User: What surface does this minibinder cover on its target, a DUF366 family protein from the Asgard group?

Target: MTLIGHPIINWVGSTIEIKLIDFSNRESYTGKQIHPLWALDNLGIAGDSFVIFRGSMNISREEMIDVRDIVRERTMADILIAGDDCLHFIIEMFDDQPANLKIAYHRLHLLAFIVQRFLEQELQIALEKKGTDLYYQGQKINVAIATCSNNSAKIHFGLNVVSTGVPAHVKAIGLKEINRDIVLENLALTIAKTFITELEAIKDDLTKSRTF

Starting binder: MNQRLNAAFLELFRIFRRNKGRLSPAEKKQAQRLVRKVFDLIEAIANGGDEDEDEAEFNEILEEVKEAEKSNSPSARAVMKAFLRVLRAIEEQ

Predicted starting complex, target first:
Amino acid sequence: MTLIGHPIINWVGSTIEIKLIDFSNRESYTGKQIHPLWALDNLGIAGDSFVIFRGSMNISREEMIDVRDIVRERTMADILIAGDDCLHFIIEMFDDQPANLKIAYHRLHLLAFIVQRFLEQELQIALEKKGTDLYYQGQKINVAIATCSNNSAKIHFGLNVVSTGVPAHVKAIGLKEINRDIVLENLALTIAKTFITELEAIKDDLTKSRTF
Amino acid sequence: MNQRLNAAFLELFRIFRRNKGRLSPAEKKQAQRLVRKVFDLIEAIANGGDEDEDEAEFNEILEEVKEAEKSNSPSARAVMKAFLRVLRAIEEQ
């Protein structure tokens, strides 16, 4: 299962462990991955993690957590959150106790900006960001959500690799439909490392200013 | 109180990560299961659970940790001592 090692950080500070699951092992995002300690139970990762995998998306009704999607699903009976091939980021953080949903959403918005930057650079395109959603020419390329239990904060950010399997009411596009030669592994690792570097820089800044 | 528990729980993660390469497969599996049990106990207490059920689960975890601390592996003992510090922090709340 382990395909890419993670850096060993000294014991003085905390580190977020990056784990990329080999993309040839297509695994479905079902919503179970956003539950607390999923990375511990399934990958043996204790503490903060940034897990990357590729596969379909198929979220059952009982796993839905986005209120807008829950309301839409009730009114449109046969609409699901689905996609045939997605690049998934699953992040779990334990550094706030109790876990803070506001901080989790700040981090999700930061992740969305980082993703936007590298996609625009890699694909030589312009994207429109609406909150945590990214659009290419009015076509949605992602899903994004944050949640918390009392003791952990979790983020899912899913990028469409293809648009097939996405429900018809969503105008969607996939990364390989924009540029079929995109190298997803390098993109994913660059995003993860940039996100972690930024979180560590913010942590370092906590001692930069005096407070009143 | 929550600050002490938080610090102990994060320290448990650090010690587990530091030592997991020197644990047997059975020791790793036990430690992972115990992390899950301690996390679930902390969540149950925070959410206002049944005090008798929480105390029973606490004692069950404590007994397993104390037995596992008898290991002849220094790494297994270090991990189990970290669990004891978390359990102590829970009790002192």
């Amino acid at each position: 299962m382990t395909l890419i090692g993670h850096p060993i950080i000294n014991w003085v500070g905390s580190t977020i462990e990056i784990k990329l699951i080999d993309f040839s092992n297509r695994e479905s995002y079902t919503g179970k991955q956003i539950h607390p300690l999923w990375a511990l139970d399934n990958l043996g990762i204790a503490g903060d993690s940034f897990v990357i995998f590729r596969g379909s998306m198929n979220i059952s009704r009982e796993e839905m957590i986005d209120v807008r999607d829950i309301v839409r699903e009730r009114t449109m009976a046969d609409i699901l959150i689905a996609g045939d091939d997605c690049l998934h980021f699953i992040i779990e953080m334990f550094d706030d106790q109790p876990a803070n949903l506001k901080i989790a959403y700040h981090r999700l918005h930061l992740l969305a900006f980082i993703v936007q930057r590298f996609l625009e650079q890699e694909l030589q395109i312009a994207l429109e960001k609406k909150g945590t959603d990214l659009y290419y020419q009015g076509q949605k390329i992602n899903v994004a959500i944050a949640t918390c239990s009392n003791n952990s904060a979790k983020i899912h950010f899913g990028l469409n690799v293809v648009s097939t399997g996405v429900p018809a009411h969503v105008k969607a596009i996939g990364l390989k439909e924009i540029n079929r030669d995109i190298v997803l592994e390098n993109l994913a690792l660059t995003i993860a490392k940039t996100f972690i570097t930024e979180l560590e820089a913010i942590k370092d800044d906590l001692t930069k200013s005096r407070t009143f | 109180m929550n600050q002490r528990l938080n610090a102990a729980f994060l320290e448990l993660f650090r010690i587990f990560r530091r030592n997991k390469g020197r644990l047997s497969p059975a020791e790793k599996k036990q430690a992972q299961r115990l992390v899950r049990k301690v996390f679930d106990l902390i969540e149950a207490i925070a959410n206002g659970g049944d005090e008798d059920e929480d105390e029973a689960e606490f004692n069950e975890i404590l007994e397993e940790v104390k037995e596992a601390e008898k290991s002849n592996s220094p790494s297994a003992r270090a991990v189990m001592k970290a669990f004891l510090r978390v359990l102590r922090a829970i009790e002192e709340q």

Expert: It covers a patch made largely of loops, including target A46, G47, F94, Q97 and S149 to S152, along with helical L40 and D41. The binder meets it with its first two helices. All structures and binding effects here are model predictions, not experimental findings.

User: What does F16->H do in the binder's first helix?

Expert: Predicted affinity is about the same. Histidine rests against target A46 as phenylalanine does, suggesting that a smaller, more polar ring can serve here. The starting design remains the current lead.

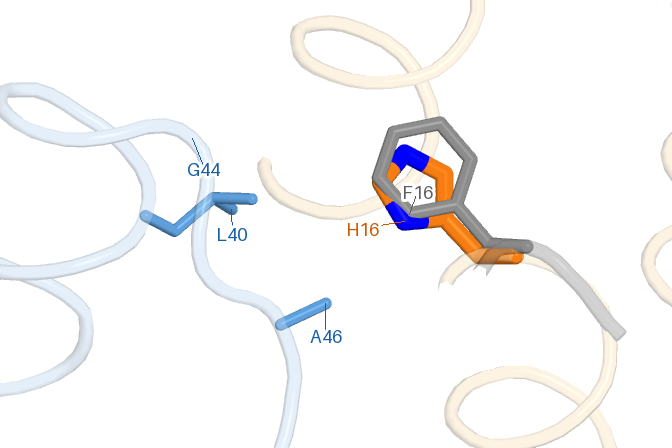
F16->H near target L40, G44 and A46, with the old side chain gray, the new one orange and target residues blue. Each close-up shows one of several predicted models, with close polar atoms joined by dashes; the text counts only contacts that most of the models share.

User: And its neighbor, R17->K?

Expert: Predicted binding is weaker. Arginine lies against target A46, whereas lysine leaves it and hydrogen-bonds to the backbone of target T15. Both are positive, so arginine's shape probably matters beyond its charge.

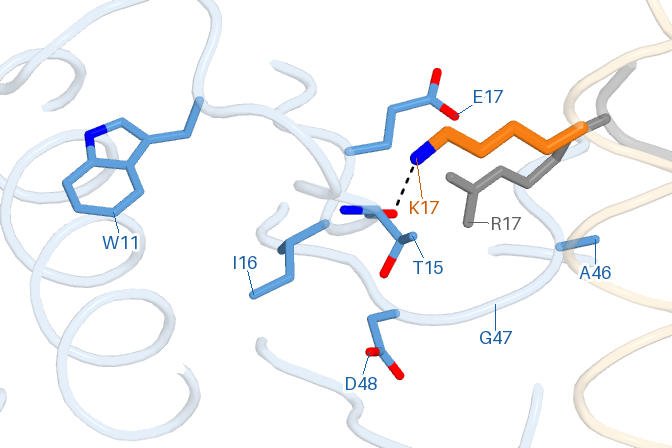
R17->K with target T15, A46, G47 and nearby residues.

User: What about F39->E in the second helix?

Expert: Predicted affinity decreases sharply, and the binder can no longer be placed with confidence. The phenylalanine nestles among target P36, L37, F94, N151 and S152. Putting a charge into this partly hydrophobic site is probably costly.

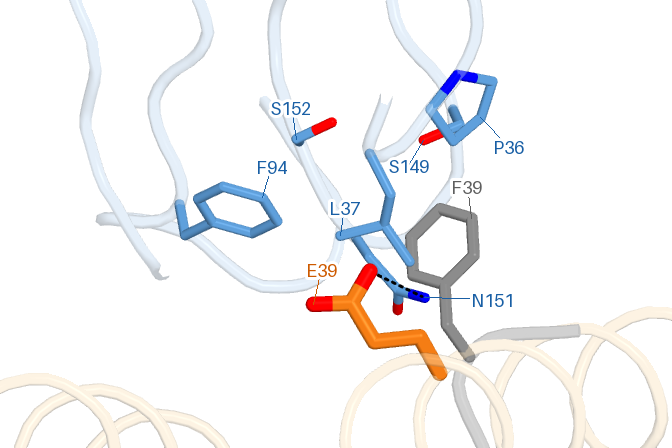
F39->E amid target P36, L37, F94, S149, N151 and S152.

User: How does E43->L fare?

Expert: It gives weaker predicted binding. Glutamate hydrogen-bonds to target S149 and the backbone of N150 and N151. Leucine cannot make those bonds and only grazes N150, while binder F39 loses touch with target F94 and S152.

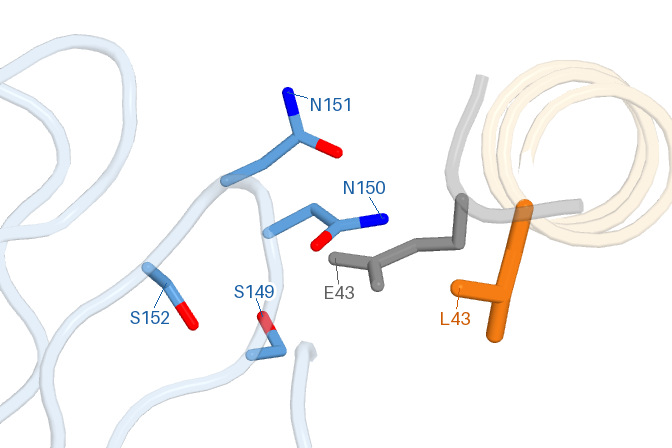
E43->L beside target S149 to S152.

User: What happens with I15->L?

Expert: Predicted affinity holds steady, and the change is not kept. Neither side chain, here in the first helix, touches the target consistently. Binder E43 gains a hydrogen bond to target N151 and binder R17 leaves target A46, with no evident net effect.

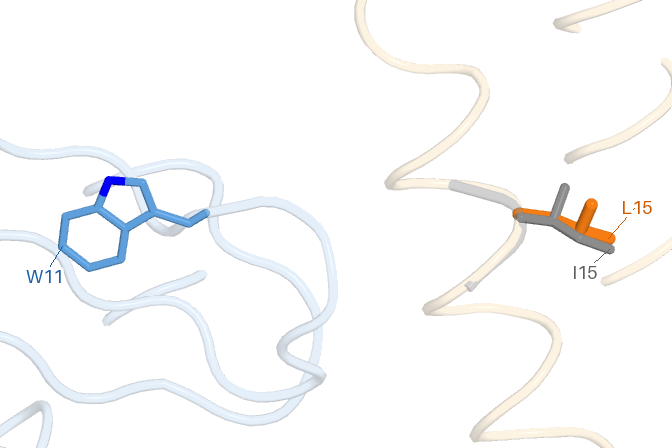
I15->L with target W11.

User: And R18->F, in the same helix?

Expert: Predicted binding is essentially unchanged. Neither residue has a lasting target contact, which may be why trading a charge for a ring matters so little. The starting design is still the current lead.

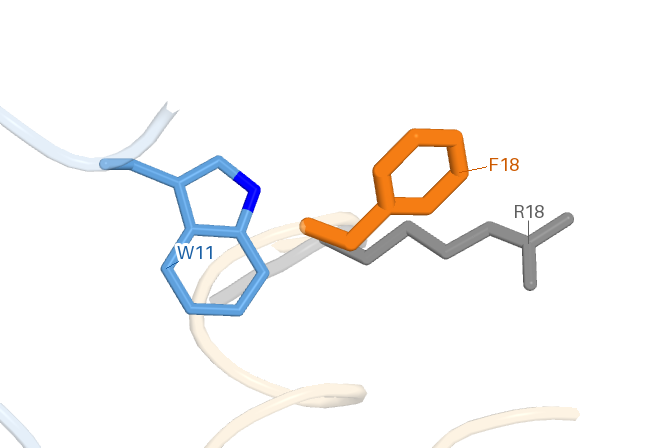
R18->F with target W11.

User: What does F13->S do?

Expert: Predicted affinity decreases. This first-helix ring covers target A46, G47 and F94, but serine reaches only A46. Binder F9 now meets target F94 in place of binder L10, apparently without making up for the missing ring.

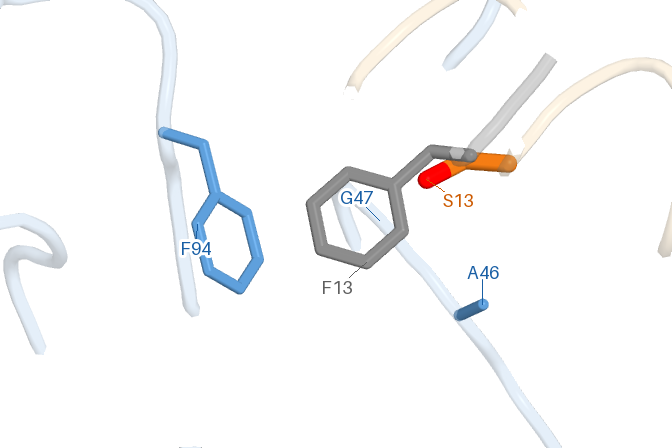
F13->S facing target A46, G47 and F94.

User: And F13->Y?

Expert: Predicted binding is far weaker, with no reliable pose to inspect. Tyrosine adds just a hydroxyl, so one inference is that the site around target A46, G47 and F94 lacks room or a hydrogen-bond partner for it.

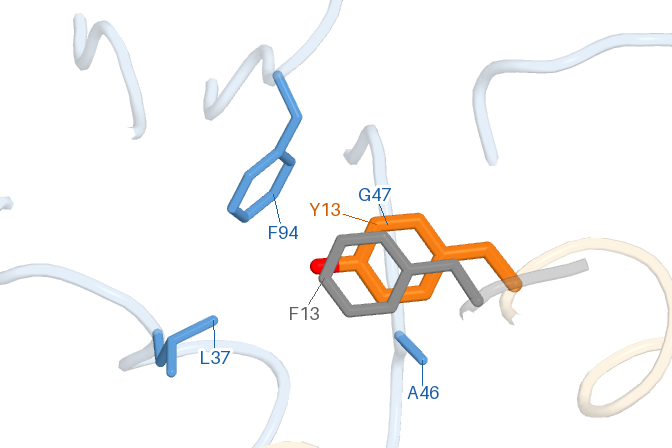
F13->Y with target L37, A46, G47 and F94.

User: In the second helix, what about V35->A?

Expert: The design has weaker predicted binding. Valine sits against target L40, which alanine hardly reaches, and binder F39 loses its contact with target S152. The smaller side chain probably leaves a hydrophobic gap.

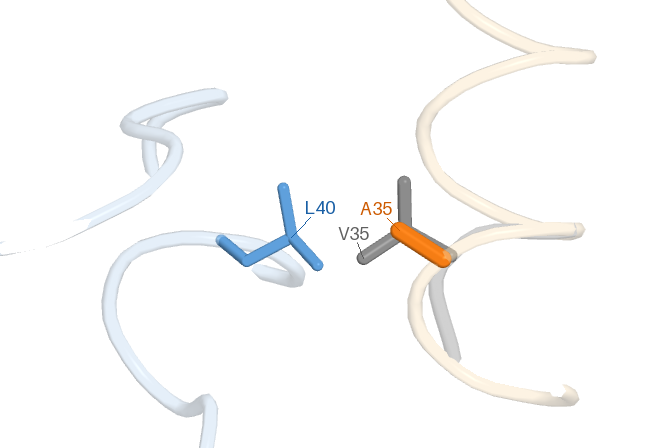
V35->A opposite target L40.

User: And V35->I?

Expert: Predicted affinity increases, making this design the current lead. Isoleucine meets the same partner as valine, target L40. Together with the alanine result, this suggests that the extra carbon fills the space against that leucine more fully.

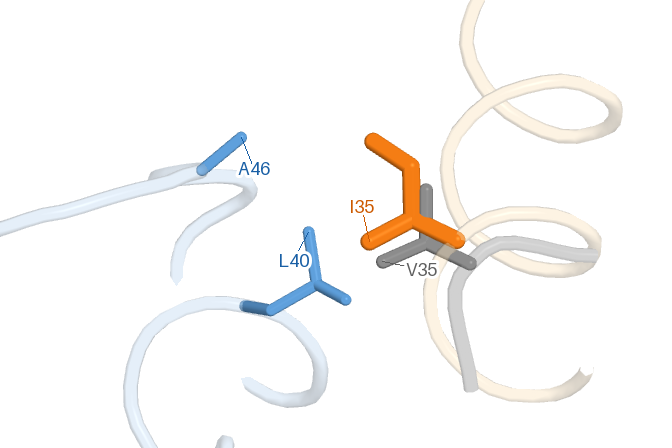
V35->I near target L40 and A46.

User: With I35 in place, what does Q32->N do one helical turn away?

Expert: Predicted binding is much weaker than for the current lead. Asparagine keeps the amide on a shorter side chain and, like glutamine, touches target L40, so the contacts do not explain the drop. Asparagine's poorer fit in helices might contribute.

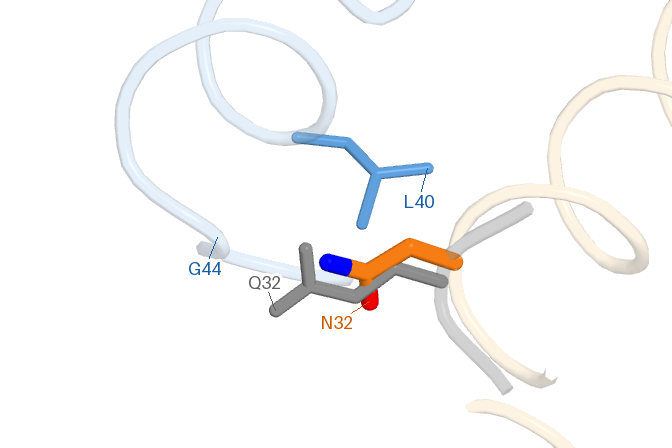
Q32->N near target L40 and G44.

User: How about E43->Q?

Expert: Predicted affinity decreases. Glutamine still touches target N150 but loses the hydrogen bonds to S149 and the loop backbone. Since leucine also loses them, the loop seems to favor a carboxylate, which accepts hydrogen bonds through both oxygens.

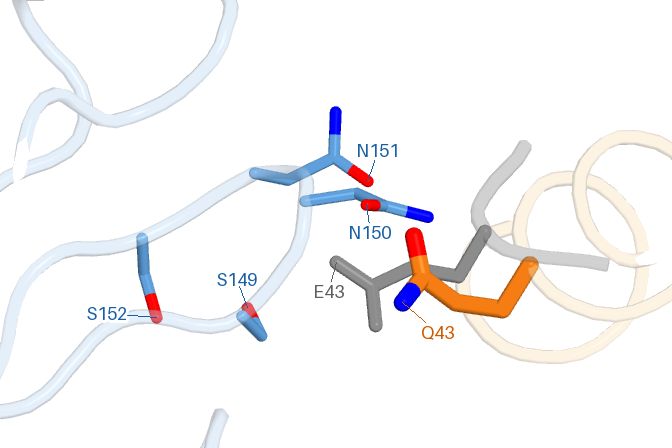
E43->Q beside target S149 to S152.

User: What does M1->Y do at the binder's tip?

Expert: It weakens predicted binding. Methionine touches target Q97, while tyrosine reaches both Q97 and P98, and binder E43 gains a hydrogen bond to target N151. These added contacts leave the decrease unexplained.

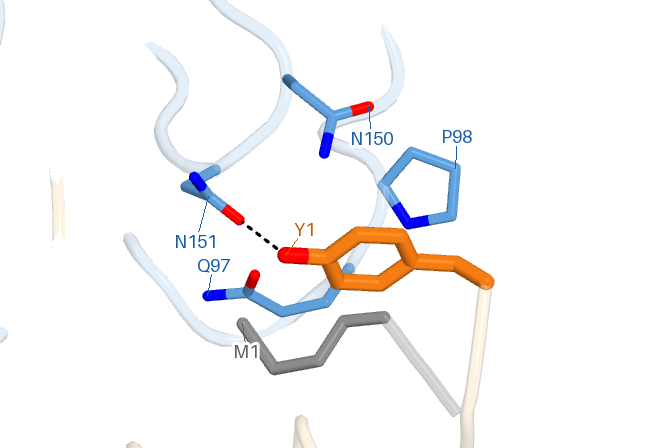
M1->Y with target Q97, P98, N150 and N151.

User: And F13->L?

Expert: Predicted binding is weaker than for the current lead. Leucine keeps target A46 and F94 but misses G47, and binder F39 loses target F94 and S152. Alongside serine and tyrosine, this suggests a site suited to a flat, wholly nonpolar ring.

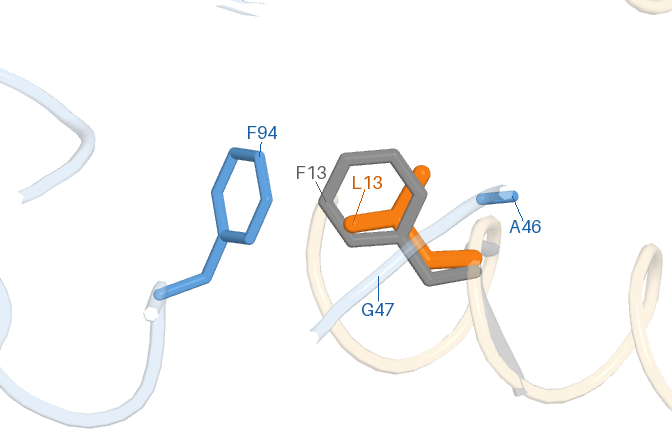
F13->L near target A46, G47 and F94, with the old binder superimposed on the new pose.

User: What about R36->D in the second helix?

Expert: Predicted affinity decreases steeply, and the pose becomes uncertain. Arginine forms a salt bridge with target D41, hydrogen-bonds to the backbone of P36 and lies along L37. Aspartate is short and negative, so it would probably forfeit these interactions and repel D41.

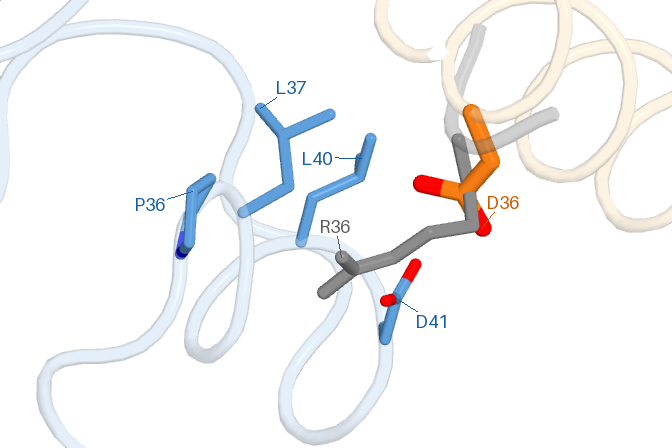
R36->D with target P36, L37, L40 and D41.

User: How does N6->F fare in the first helix?

Expert: Predicted binding is stronger, and this design, carrying F6 and I35, becomes the current lead. Asparagine touches only target Q97, whereas phenylalanine spans D95 and Q97. The broad ring may cover the nonpolar parts of these polar residues, outweighing binder L10's lost contact with target F94.

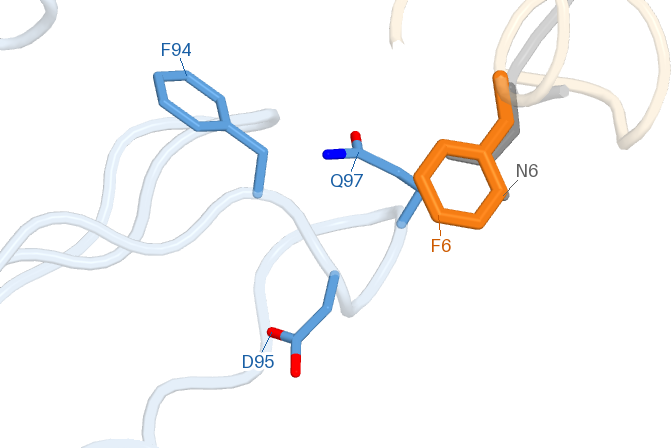
N6->F near target F94, D95 and Q97.

User: And F16->Y?

Expert: Predicted affinity barely moves, so the current lead stays. Tyrosine keeps the contact with target A46, as histidine does. Binder L10 regains target F94, while binder K20 loses a hydrogen bond to the backbone of target G44. This position seems to tolerate different rings.

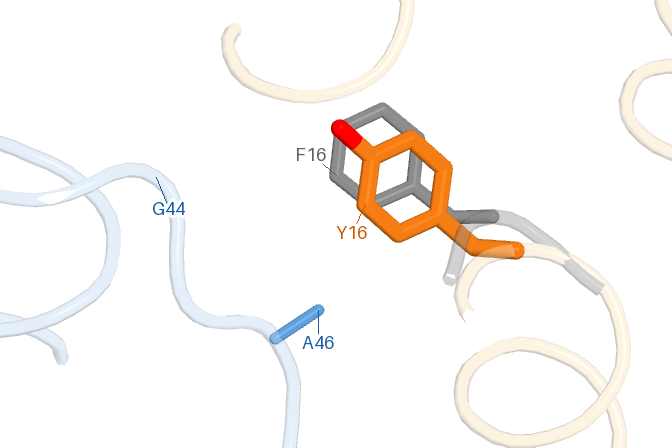
F16->Y near target G44 and A46.

User: Which design is best overall?

Expert: The one carrying N6->F/V35->I, whose predicted binding is far stronger than the starting design's, with a confidently modelled interface.

Final binder: MNQRLFAAFLELFRIFRRNKGRLSPAEKKQAQRLIRKVFDLIEAIANGGDEDEDEAEFNEILEEVKEAEKSNSPSARAVMKAFLRVLRAIEEQ

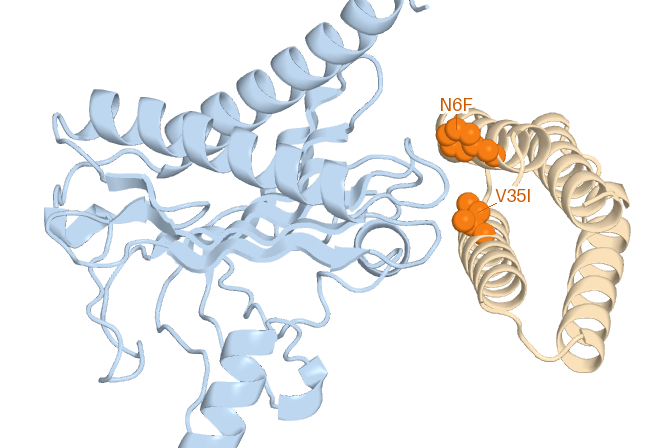
The final complex, with the target pale blue, the binder pale orange and the changed side chains as orange spheres.

User: What does this target want from a binder?

Expert: The predictions favor phenylalanine at binder positions 13 and 39, both meeting target F94, with isoleucine at 35 against target L40 and another phenylalanine at 6 over target D95 and Q97. Around these, they favor binder R36 paired with target D41, binder E43 bonded to the target's S149 to N151 loop, and binder R17 against target A46.

On the binder, they disfavor negative charge at 36 or 39, serine, leucine or tyrosine at 13, shorter side chains at 32 or 35, leucine or glutamine at 43, lysine at 17 and tyrosine at 1. Positions 15, 16 and 18 tolerate the changes tried, with little effect on predicted affinity.